# Side-chain swaps at an antibody interface with FlgN

Target, the flagellar export chaperone FlgN from Idiomarina: MTVLAPVNELLQEMADSLDTLALLQQRELNAIVDRQHADVNAITEAKEKALARVNQLDQQLAEHPDKEQLKDDPNLAEAVAAIKSTLSNVQHQSQVNEQVVQSTLNSIDQLKQTILQSARKDSLTYDSKGKIR

Starting antibody Fv, numbered sequentially along each chain: VH: EVQLVQSGAEVKKPGESLKISCKGSGYIFSKHRIGWVRQMPGKGLEWMGYIDLLIDLIRYSEKFKVQVTISADKSISTAYLQWSSLKASDTAMYYCARIARRSELKGALDVWGQGTLVTVSS VL: DIVMTQTPLSLSVTPGQPASISCRSSQSLLDEYGLTHLHWYLQKPGQSPQLLIYEASNRASGVPDRFSGSGSGTDFTLKISRVEAEDVGVYYCMQDLEVPYTFGQGTKVEIK

Predicted structure:
Amino acid sequence: MTVLAPVNELLQEMADSLDTLALLQQRELNAIVDRQHADVNAITEAKEKALARVNQLDQQLAEHPDKEQLKDDPNLAEAVAAIKSTLSNVQHQSQVNEQVVQSTLNSIDQLKQTILQSARKDSLTYDSKGKIR
Amino acid sequence: EVQLVQSGAEVKKPGESLKISCKGSGYIFSKHRIGWVRQMPGKGLEWMGYIDLLIDLIRYSEKFKVQVTISADKSISTAYLQWSSLKASDTAMYYCARIARRSELKGALDVWGQGTLVTVSS
Amino acid sequence: DIVMTQTPLSLSVTPGQPASISCRSSQSLLDEYGLTHLHWYLQKPGQSPQLLIYEASNRASGVPDRFSGSGSGTDFTLKISRVEAEDVGVYYCMQDLEVPYTFGQGTKVEIK
Repeated sequence: MTVLAPVNELLQEMADSLDTLALLQQRELNAIVDRQHADVNAITEAKEKALARVNQLDQQLAEHPDKEQLKDDPNLAEAVAAIKSTLSNVQHQSQVNEQVVQSTLNSIDQLKQTILQSARKDSLTYDSKGKIR
Repeated sequence: EVQLVQSGAEVKKPGESLKISCKGSGYIFSKHRIGWVRQMPGKGLEWMGYIDLLIDLIRYSEKFKVQVTISADKSISTAYLQWSSLKASDTAMYYCARIARRSELKGALDVWGQGTLVTVSS
Repeated sequence: DIVMTQTPLSLSVTPGQPASISCRSSQSLLDEYGLTHLHWYLQKPGQSPQLLIYEASNRASGVPDRFSGSGSGTDFTLKISRVEAEDVGVYYCMQDLEVPYTFGQGTKVEIK
């Protein structure tokens, strides 16, 4: 009785969610560079929502009764390829943003070593999404 | 240079069919949405619908859903707006506009065609 | 459908003076990601509309800095700090939060 949205509507929402995530990554990078702490918290929450939506849509597509159209329809196959390209760009940007955060934390850590002579943290922990913990 | 170039003005009689075109250049046509906007003589702007060329999805304003057909041919970077049977009340200026990707201009209509004047009279 | 209401519908301004246009939506245009789905367009006489402001406050490329947008939620304002002759035309706000996308009625700006 519950009818999943058509495959192309799920793909549209997937593309929109990935574009939103890419935008949020750009805002995140700007906020990190400009040291806008309040903006970073709001952006992190928004990114988590966007990523959760992407994962939800991916699951709905994988379980979709018409999922074979993704390979059989040339237009949908082209759409999937474009979406995979956007996802790859988002993953790359995530790595870039984590490197910027790491570089900032390393600079702070080096300053603490110089002034306070306190023990330096030896490593940062990354989760599977590339966030520093 | 990103451009949308529309087909020329049309003078038609009620009951005739019509298909007007909007050709995009200077960008990757198949990655964007193309919207259609009506402006009746002396009136404001009305959104009619769009075609999402990335995923081949068409969305209409309910007001226009049975009155027009939106389509495209990606191989020639062209979107279309089509009537099967024109009415005098279809007399208006019709614009196509590119809908920006959300990663860029947040879904704004960032590039507009020059408009196609359609006149329907006996 | 989200109703967009502009005030005033017509505005006559002495050159060099400021102008302010209000746009109100029937529901919040803020999405769950903190993005605002409000844009402003100018249609000069005899021309196609052109994008002025996107996401409430961002100037499109090539738009002079005398144009500024502000607001959030349901209440938005477009300001022109000093109106010039080339600013005449009809200004529209638009939302793209929900299909159907909808425009305000338009605000005609004229030079006095």

Nothing was measured; all structures and effects on binding were computed predictions.

## The heavy-chain loops and CDR-L1

Step 1 combined heavy I55→S with light Y33→E. The isoleucine had rested against target N8, L11 and Q12, and the tyrosine against target T20, A46, K49 and A50. Modeling suggested that the binder lost much of its affinity, and the starting design remained the parent sequence. The variant could not be placed reliably. Both swaps removed nonpolar surface, so either could have been responsible.

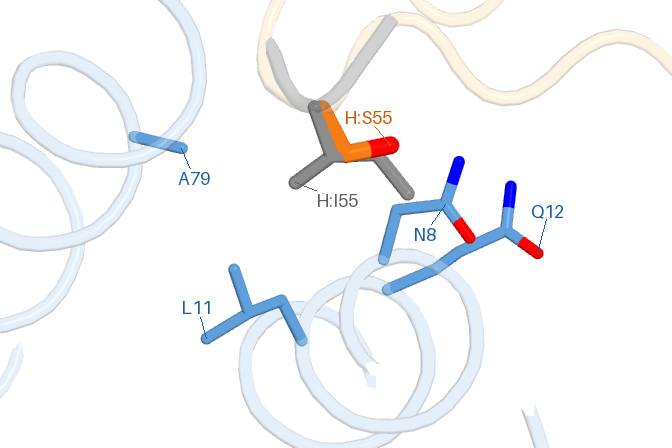
Heavy I55→S overlaid on the parent pose near target N8, L11 and Q12, with the old side chain gray, the new one orange and target residues blue. Dashes in these pictures mark polar contacts in a single prediction; the text follows the consensus of the predictions, so the two can differ.

Step 2 paired heavy Y50→H, at a residue hydrogen-bonded to target Q12, with light Y33→Q. According to the structural model, binding decreased sharply, and both swaps were dropped. No dependable binding mode emerged. Histidine may have been too short to reach Q12, and glutamine may have covered the helical surface less well than a ring.

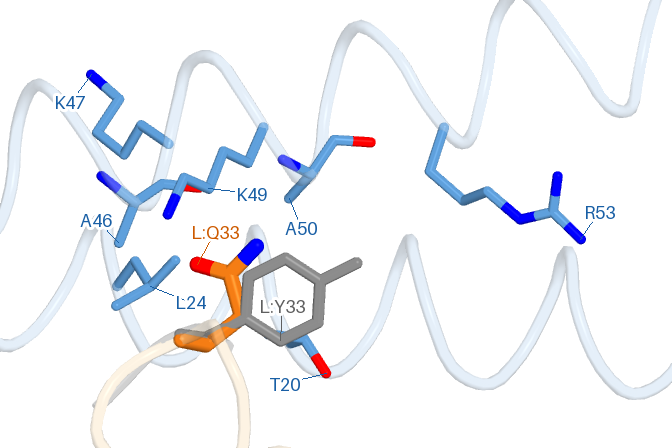
Light Y33→Q overlaid on the parent pose near target T20, A46, K49 and A50.

Step 3 introduced heavy L57→R and light L35→Y. The heavy-chain leucine had touched target E9 and Q12, and the light-chain leucine target L23. Predicted binding was far worse than that of the parent sequence, which was retained. The new contacts were uncertain, but either larger side chain may have crowded a site that suited leucine.

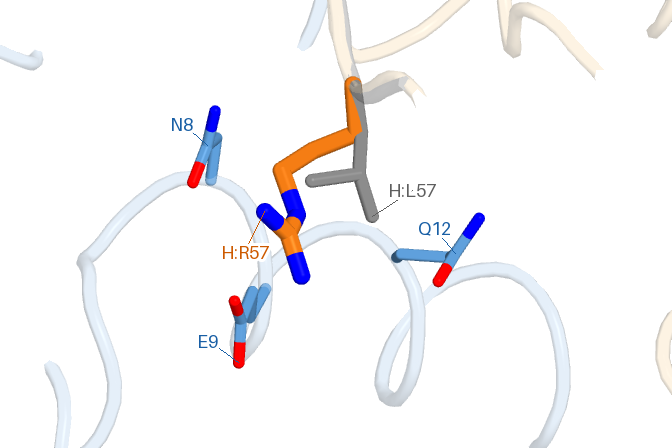
Heavy L57→R overlaid on the parent pose near target N8, E9 and Q12.

Step 4 made heavy R33→Y and heavy R101→G. R33 had lain against target Q12 and formed a salt bridge with target D16, while R101 had paired with target D19. The computed effect was to reduce binding greatly, and neither swap was kept. The complex was poorly defined, plausibly because these acidic residues had lost their positive partners.

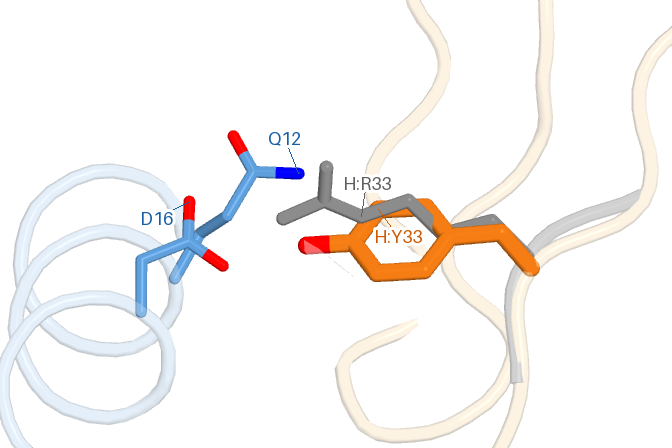
Heavy R33→Y overlaid on the parent pose near target Q12 and D16.

## CDR-H2, with CDR-H1 and the light-chain loops

Step 5 made the single swap heavy I55→N, where isoleucine had contacted target N8, L11 and Q12. It appeared beneficial to predicted binding, and the variant became the parent sequence. Asparagine retained only the contact with Q12, and heavy R102 stopped resting against target D16. These contacts did not explain the gain.

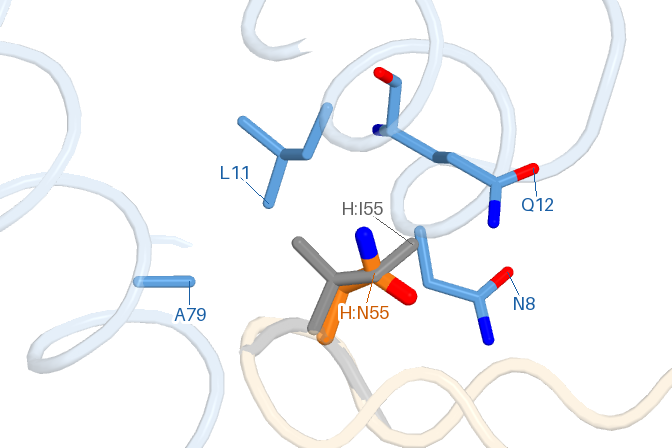
Heavy I55→N beside target N8, L11, Q12 and A79.

Step 6 combined heavy N55→Y, next to target Q12, with light N58→Q, at a position without stable target contact. Modeling suggested that the binder retained about the same affinity, and the parent sequence stood. Tyrosine made a backbone hydrogen bond to target N8 and touched target L11, Q12, A15 and A79, while light Q58 stayed unengaged. Neighboring contacts also grew, but heavy D56 lost its hydrogen bond to target N75, so gains and losses may have canceled.

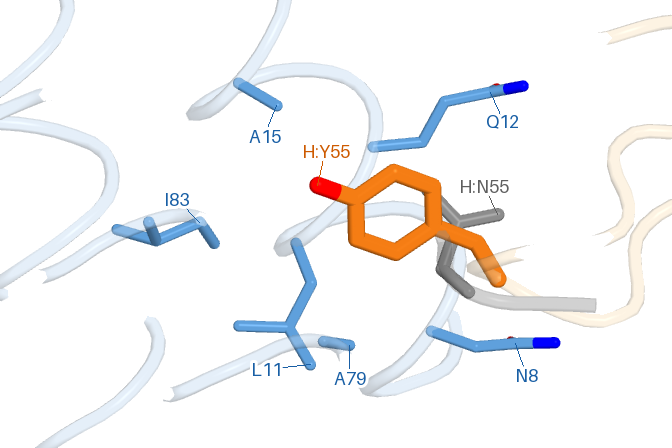
Heavy N55→Y beside target N8, L11, Q12, A15 and A79.

Step 7 made light Y33→L and light L35→Y. In this parent, the tyrosine had covered target T20, K49 and A50, and the leucine had met target L23. According to the structural model, the exchange decreased binding severely, and it was discarded. No reliable placement was found. The loop's composition was unchanged, suggesting that it mattered where the ring and the leucine sat.

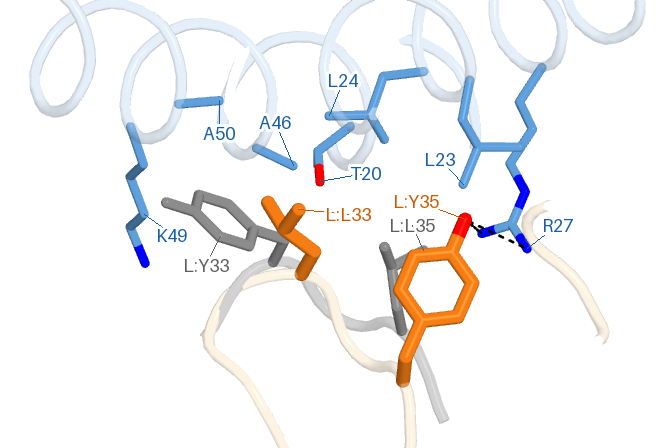
Light Y33→L and L35→Y beside target T20, L23, K49 and A50.

Step 8 introduced heavy L57→H and light E32→H. The leucine had lain against target E9 and Q12, and the glutamate had formed a backbone hydrogen bond to target K49. Modeled binding was far worse than that of the parent sequence, which stayed in place. The geometry was unresolved; losing either the aliphatic contact or a negative charge near K49 could have contributed.

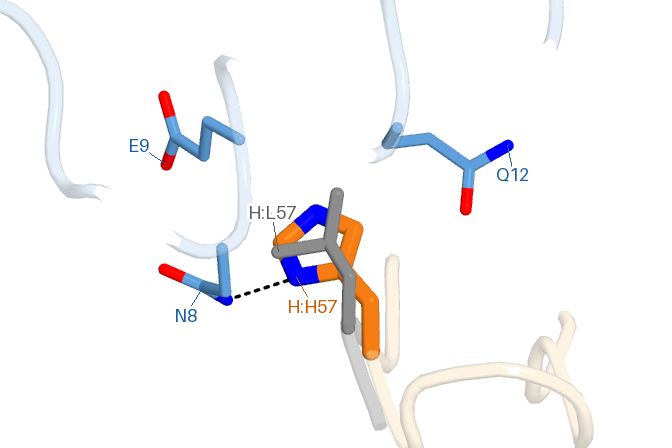
Heavy L57→H beside target N8, E9 and Q12.

Step 9 paired heavy R33→N with heavy N55→L. Both old residues had touched target Q12, and the arginine had also formed a salt bridge with target D16. The pair's predicted effect was to reduce binding steeply, and it was not carried forward. No trustworthy complex resulted. As in step 4, loss of the salt bridge was a plausible cause, although heavy R33 was never changed alone.

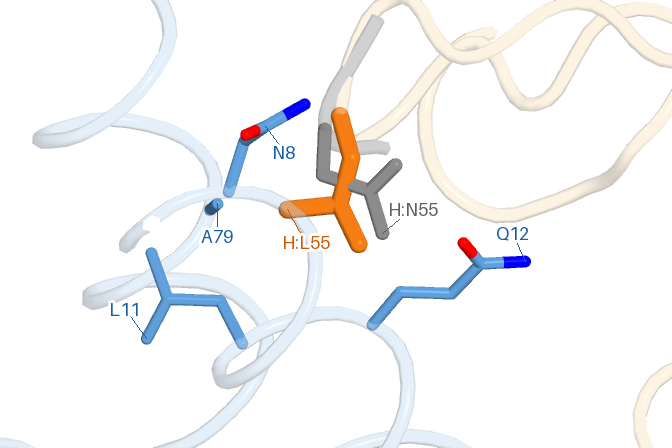
Heavy N55→L beside target N8, L11, Q12 and A79.

## CDR-H3 and the other heavy-chain loops

Step 10 made heavy K31→R and heavy K106→G. K31 had only grazed target A82, whereas K106 had hydrogen-bonded to target T20 and the backbone of target D16. The pair appeared beneficial to modeled binding, and both swaps entered the parent sequence. Arginine settled against A82, while glycine made no lasting contact. Heavy S30 gained a hydrogen bond to target E78, and heavy N55 reached target N8. Closer contact at A82 or a less constrained CDR-H3 may have helped, but the effects were not separated.

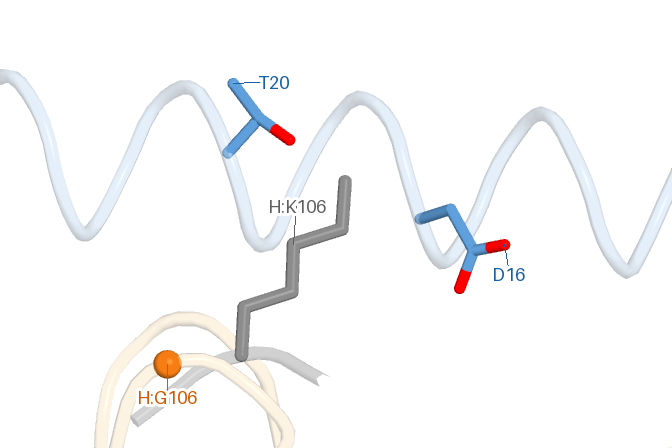
Heavy K106→G beside target D16 and T20.

Step 11 combined heavy N55→T with heavy S103→F. The asparagine had touched target N8 and Q12; the serine had touched target D19 and A22 and made a backbone hydrogen bond to target Q26. Modeling suggested that the binder gained affinity, and this variant became the parent sequence. Threonine added contact with target L11 and a backbone hydrogen bond to N8. Phenylalanine kept D19 and A22 and extended to target L23. Better coverage of these leucines may have outweighed the lost hydrogen bonds to Q26 and from heavy S30 to target E78, though neither swap could be credited alone.

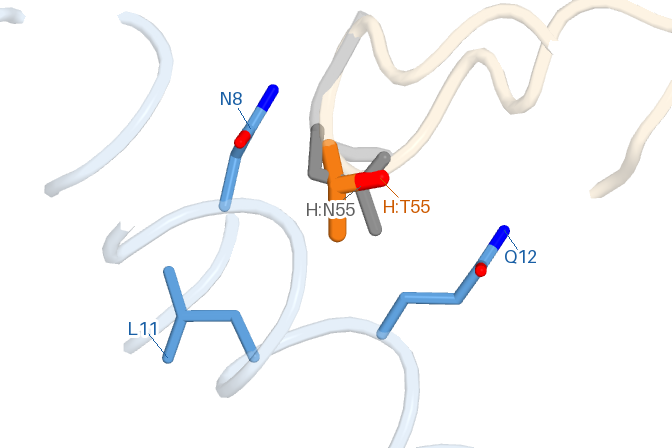
Heavy N55→T beside target N8, L11 and Q12.

Step 12 introduced heavy D56→S and heavy F103→I. The aspartate had been marginally in contact with target N8 and N75, and the ring had covered target D19, A22 and L23. According to the structural model, binding was essentially unaffected, so the parent sequence was kept. Serine remained peripheral, and isoleucine met target A22 and Q26. Heavy K74, in the framework, gained a hydrogen bond to target N75 and a salt bridge with target E78, possibly offsetting the contacts lost with the ring.

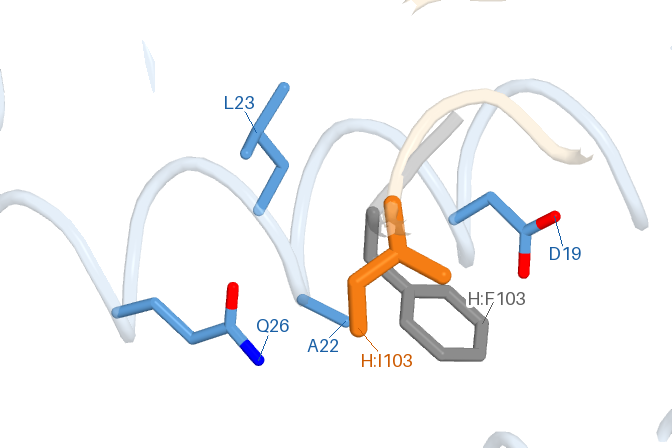
Heavy F103→I beside target D19, A22, L23 and Q26.

Step 13 made heavy Y50→N and heavy R101→I. The tyrosine had hydrogen-bonded to target Q12. The arginine had lain against target D19 in a salt bridge and hydrogen-bonded to target T86. Expected binding was far worse than that of the parent sequence, and both swaps were dropped. The variant had no well-defined position on the target. Isoleucine could supply neither polar interaction, and asparagine may have fallen short of Q12.

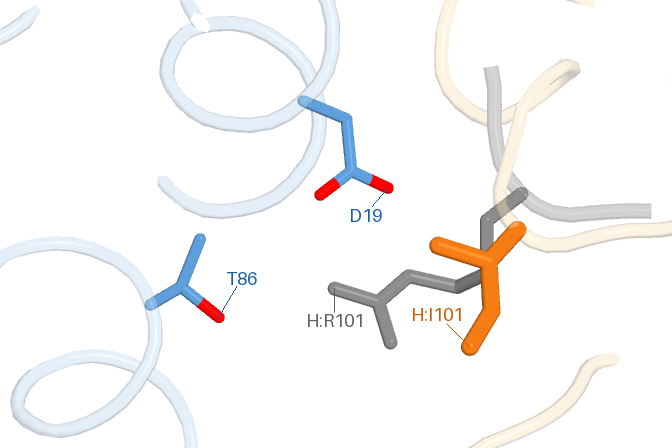
Heavy R101→I overlaid on the parent pose near target D19 and T86.

## CDR-H3 at target D16, D19 and T20

Step 14 made heavy R102→Y alone. The arginine had stretched along target D16 and D19, forming a salt bridge with D16 and a hydrogen bond to target T20. The computed effect was to reduce binding, and arginine was retained. Tyrosine only brushed these residues and target L23, suggesting that a neutral ring was a poor substitute for a flexible cation on this acidic patch.

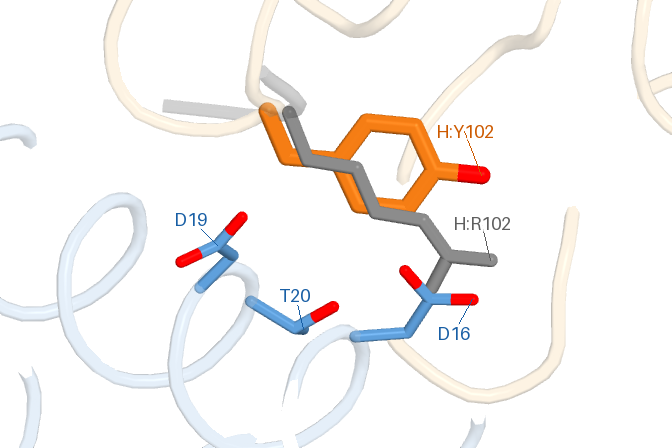
Heavy R102→Y beside target D16, D19 and T20.

Step 15 tested heavy R102→H at the same site. The swap appeared detrimental to predicted binding and was not kept. Histidine held no stable contact with the target, probably because it lacked arginine's reach and dependable positive charge.

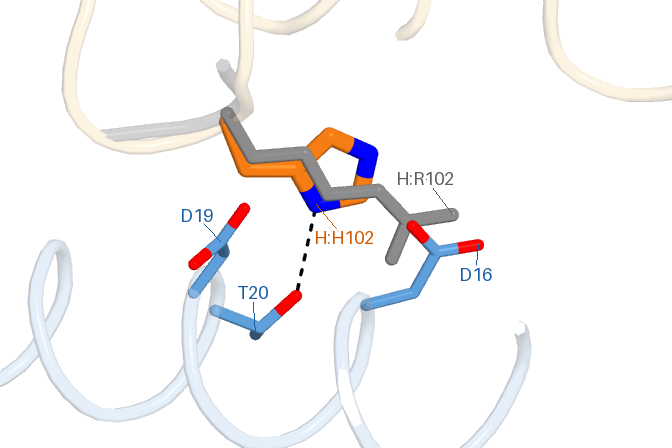
Heavy R102→H beside target D16, D19 and T20.

Step 16 combined heavy R102→S with heavy L57→Q, where leucine had touched target E9 and Q12. Modeling suggested a large loss of affinity, leaving the parent sequence unchanged. Glutamine preserved the leucine's contacts and hydrogen-bonded to target N8, but serine merely skimmed the acidic patch. Heavy D52 lost its hydrogen bond to Q12, and heavy R59 its salt bridge with E9. Disruption in CDR-H2 may therefore have compounded the loss of arginine.

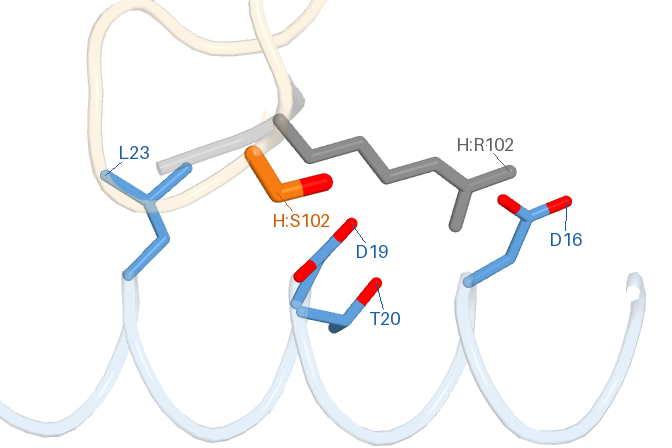
Heavy R102→S beside target D16, D19, T20 and L23.

Step 17 paired heavy R102→N with heavy F103→M, replacing residues that together had spanned target D16, D19, T20, A22 and L23. According to the structural model, binding decreased greatly, and neither swap was kept. Asparagine made no persistent contact, and methionine retained only A22 and L23. Heavy R101 also lost its close fit against D19 and its hydrogen bond to target T86, suggesting that the disturbance spread along the loop.

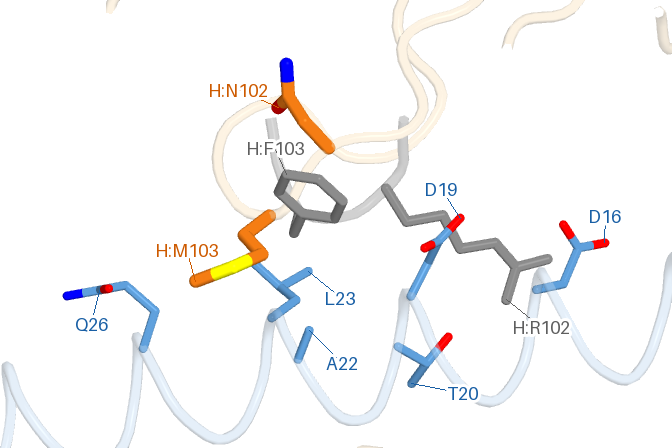
Heavy R102→N and F103→M beside target D16, D19, T20, A22 and L23.

## The interface as a whole

The best design was the variant from step 11, carrying heavy K31→R, I55→T, S103→F and K106→G relative to the start. It was predicted to bind far better than the starting design, with a confidently modeled interface.

Its sequence was: VH: EVQLVQSGAEVKKPGESLKISCKGSGYIFSRHRIGWVRQMPGKGLEWMGYIDLLTDLIRYSEKFKVQVTISADKSISTAYLQWSSLKASDTAMYYCARIARRFELGGALDVWGQGTLVTVSS VL: DIVMTQTPLSLSVTPGQPASISCRSSQSLLDEYGLTHLHWYLQKPGQSPQLLIYEASNRASGVPDRFSGSGSGTDFTLKISRVEAEDVGVYYCMQDLEVPYTFGQGTKVEIK

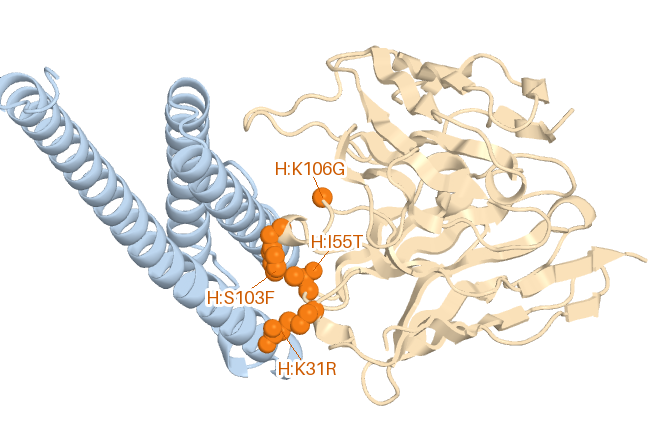
The whole final complex, with the target pale blue, the binder pale orange and side chains that differ from the start as orange spheres.

The predictions favored long, positive side chains facing target D16 and D19, supplied by heavy R33, R101 and R102. The evidence was clearest for R102, which was replaced in isolation; the other two were changed only in paired swaps. Positive charge was not needed everywhere, since glycine replaced heavy K106 in a variant with better predicted binding.

Around target E9 and Q12, the favored arrangement used heavy Y50 and D52 for hydrogen bonds, heavy R59 for a salt bridge and heavy L57 for nonpolar contact. Heavy position 55 was more permissive, accommodating asparagine, threonine or tyrosine. Near target A22 and L23, the models accepted a hydrophobic phenylalanine or isoleucine at heavy position 103. On the light chain, they favored aromatic Y33 over target T20, K49 and A50 and aliphatic L35 against target L23, with light E32 and E55 facing target K49 and R27.

The predictions argued against neutral replacements for the central arginines and, on the weaker evidence of paired swaps, against shortening heavy Y50, removing the ring of light Y33, enlarging light L35 or making heavy L57 polar.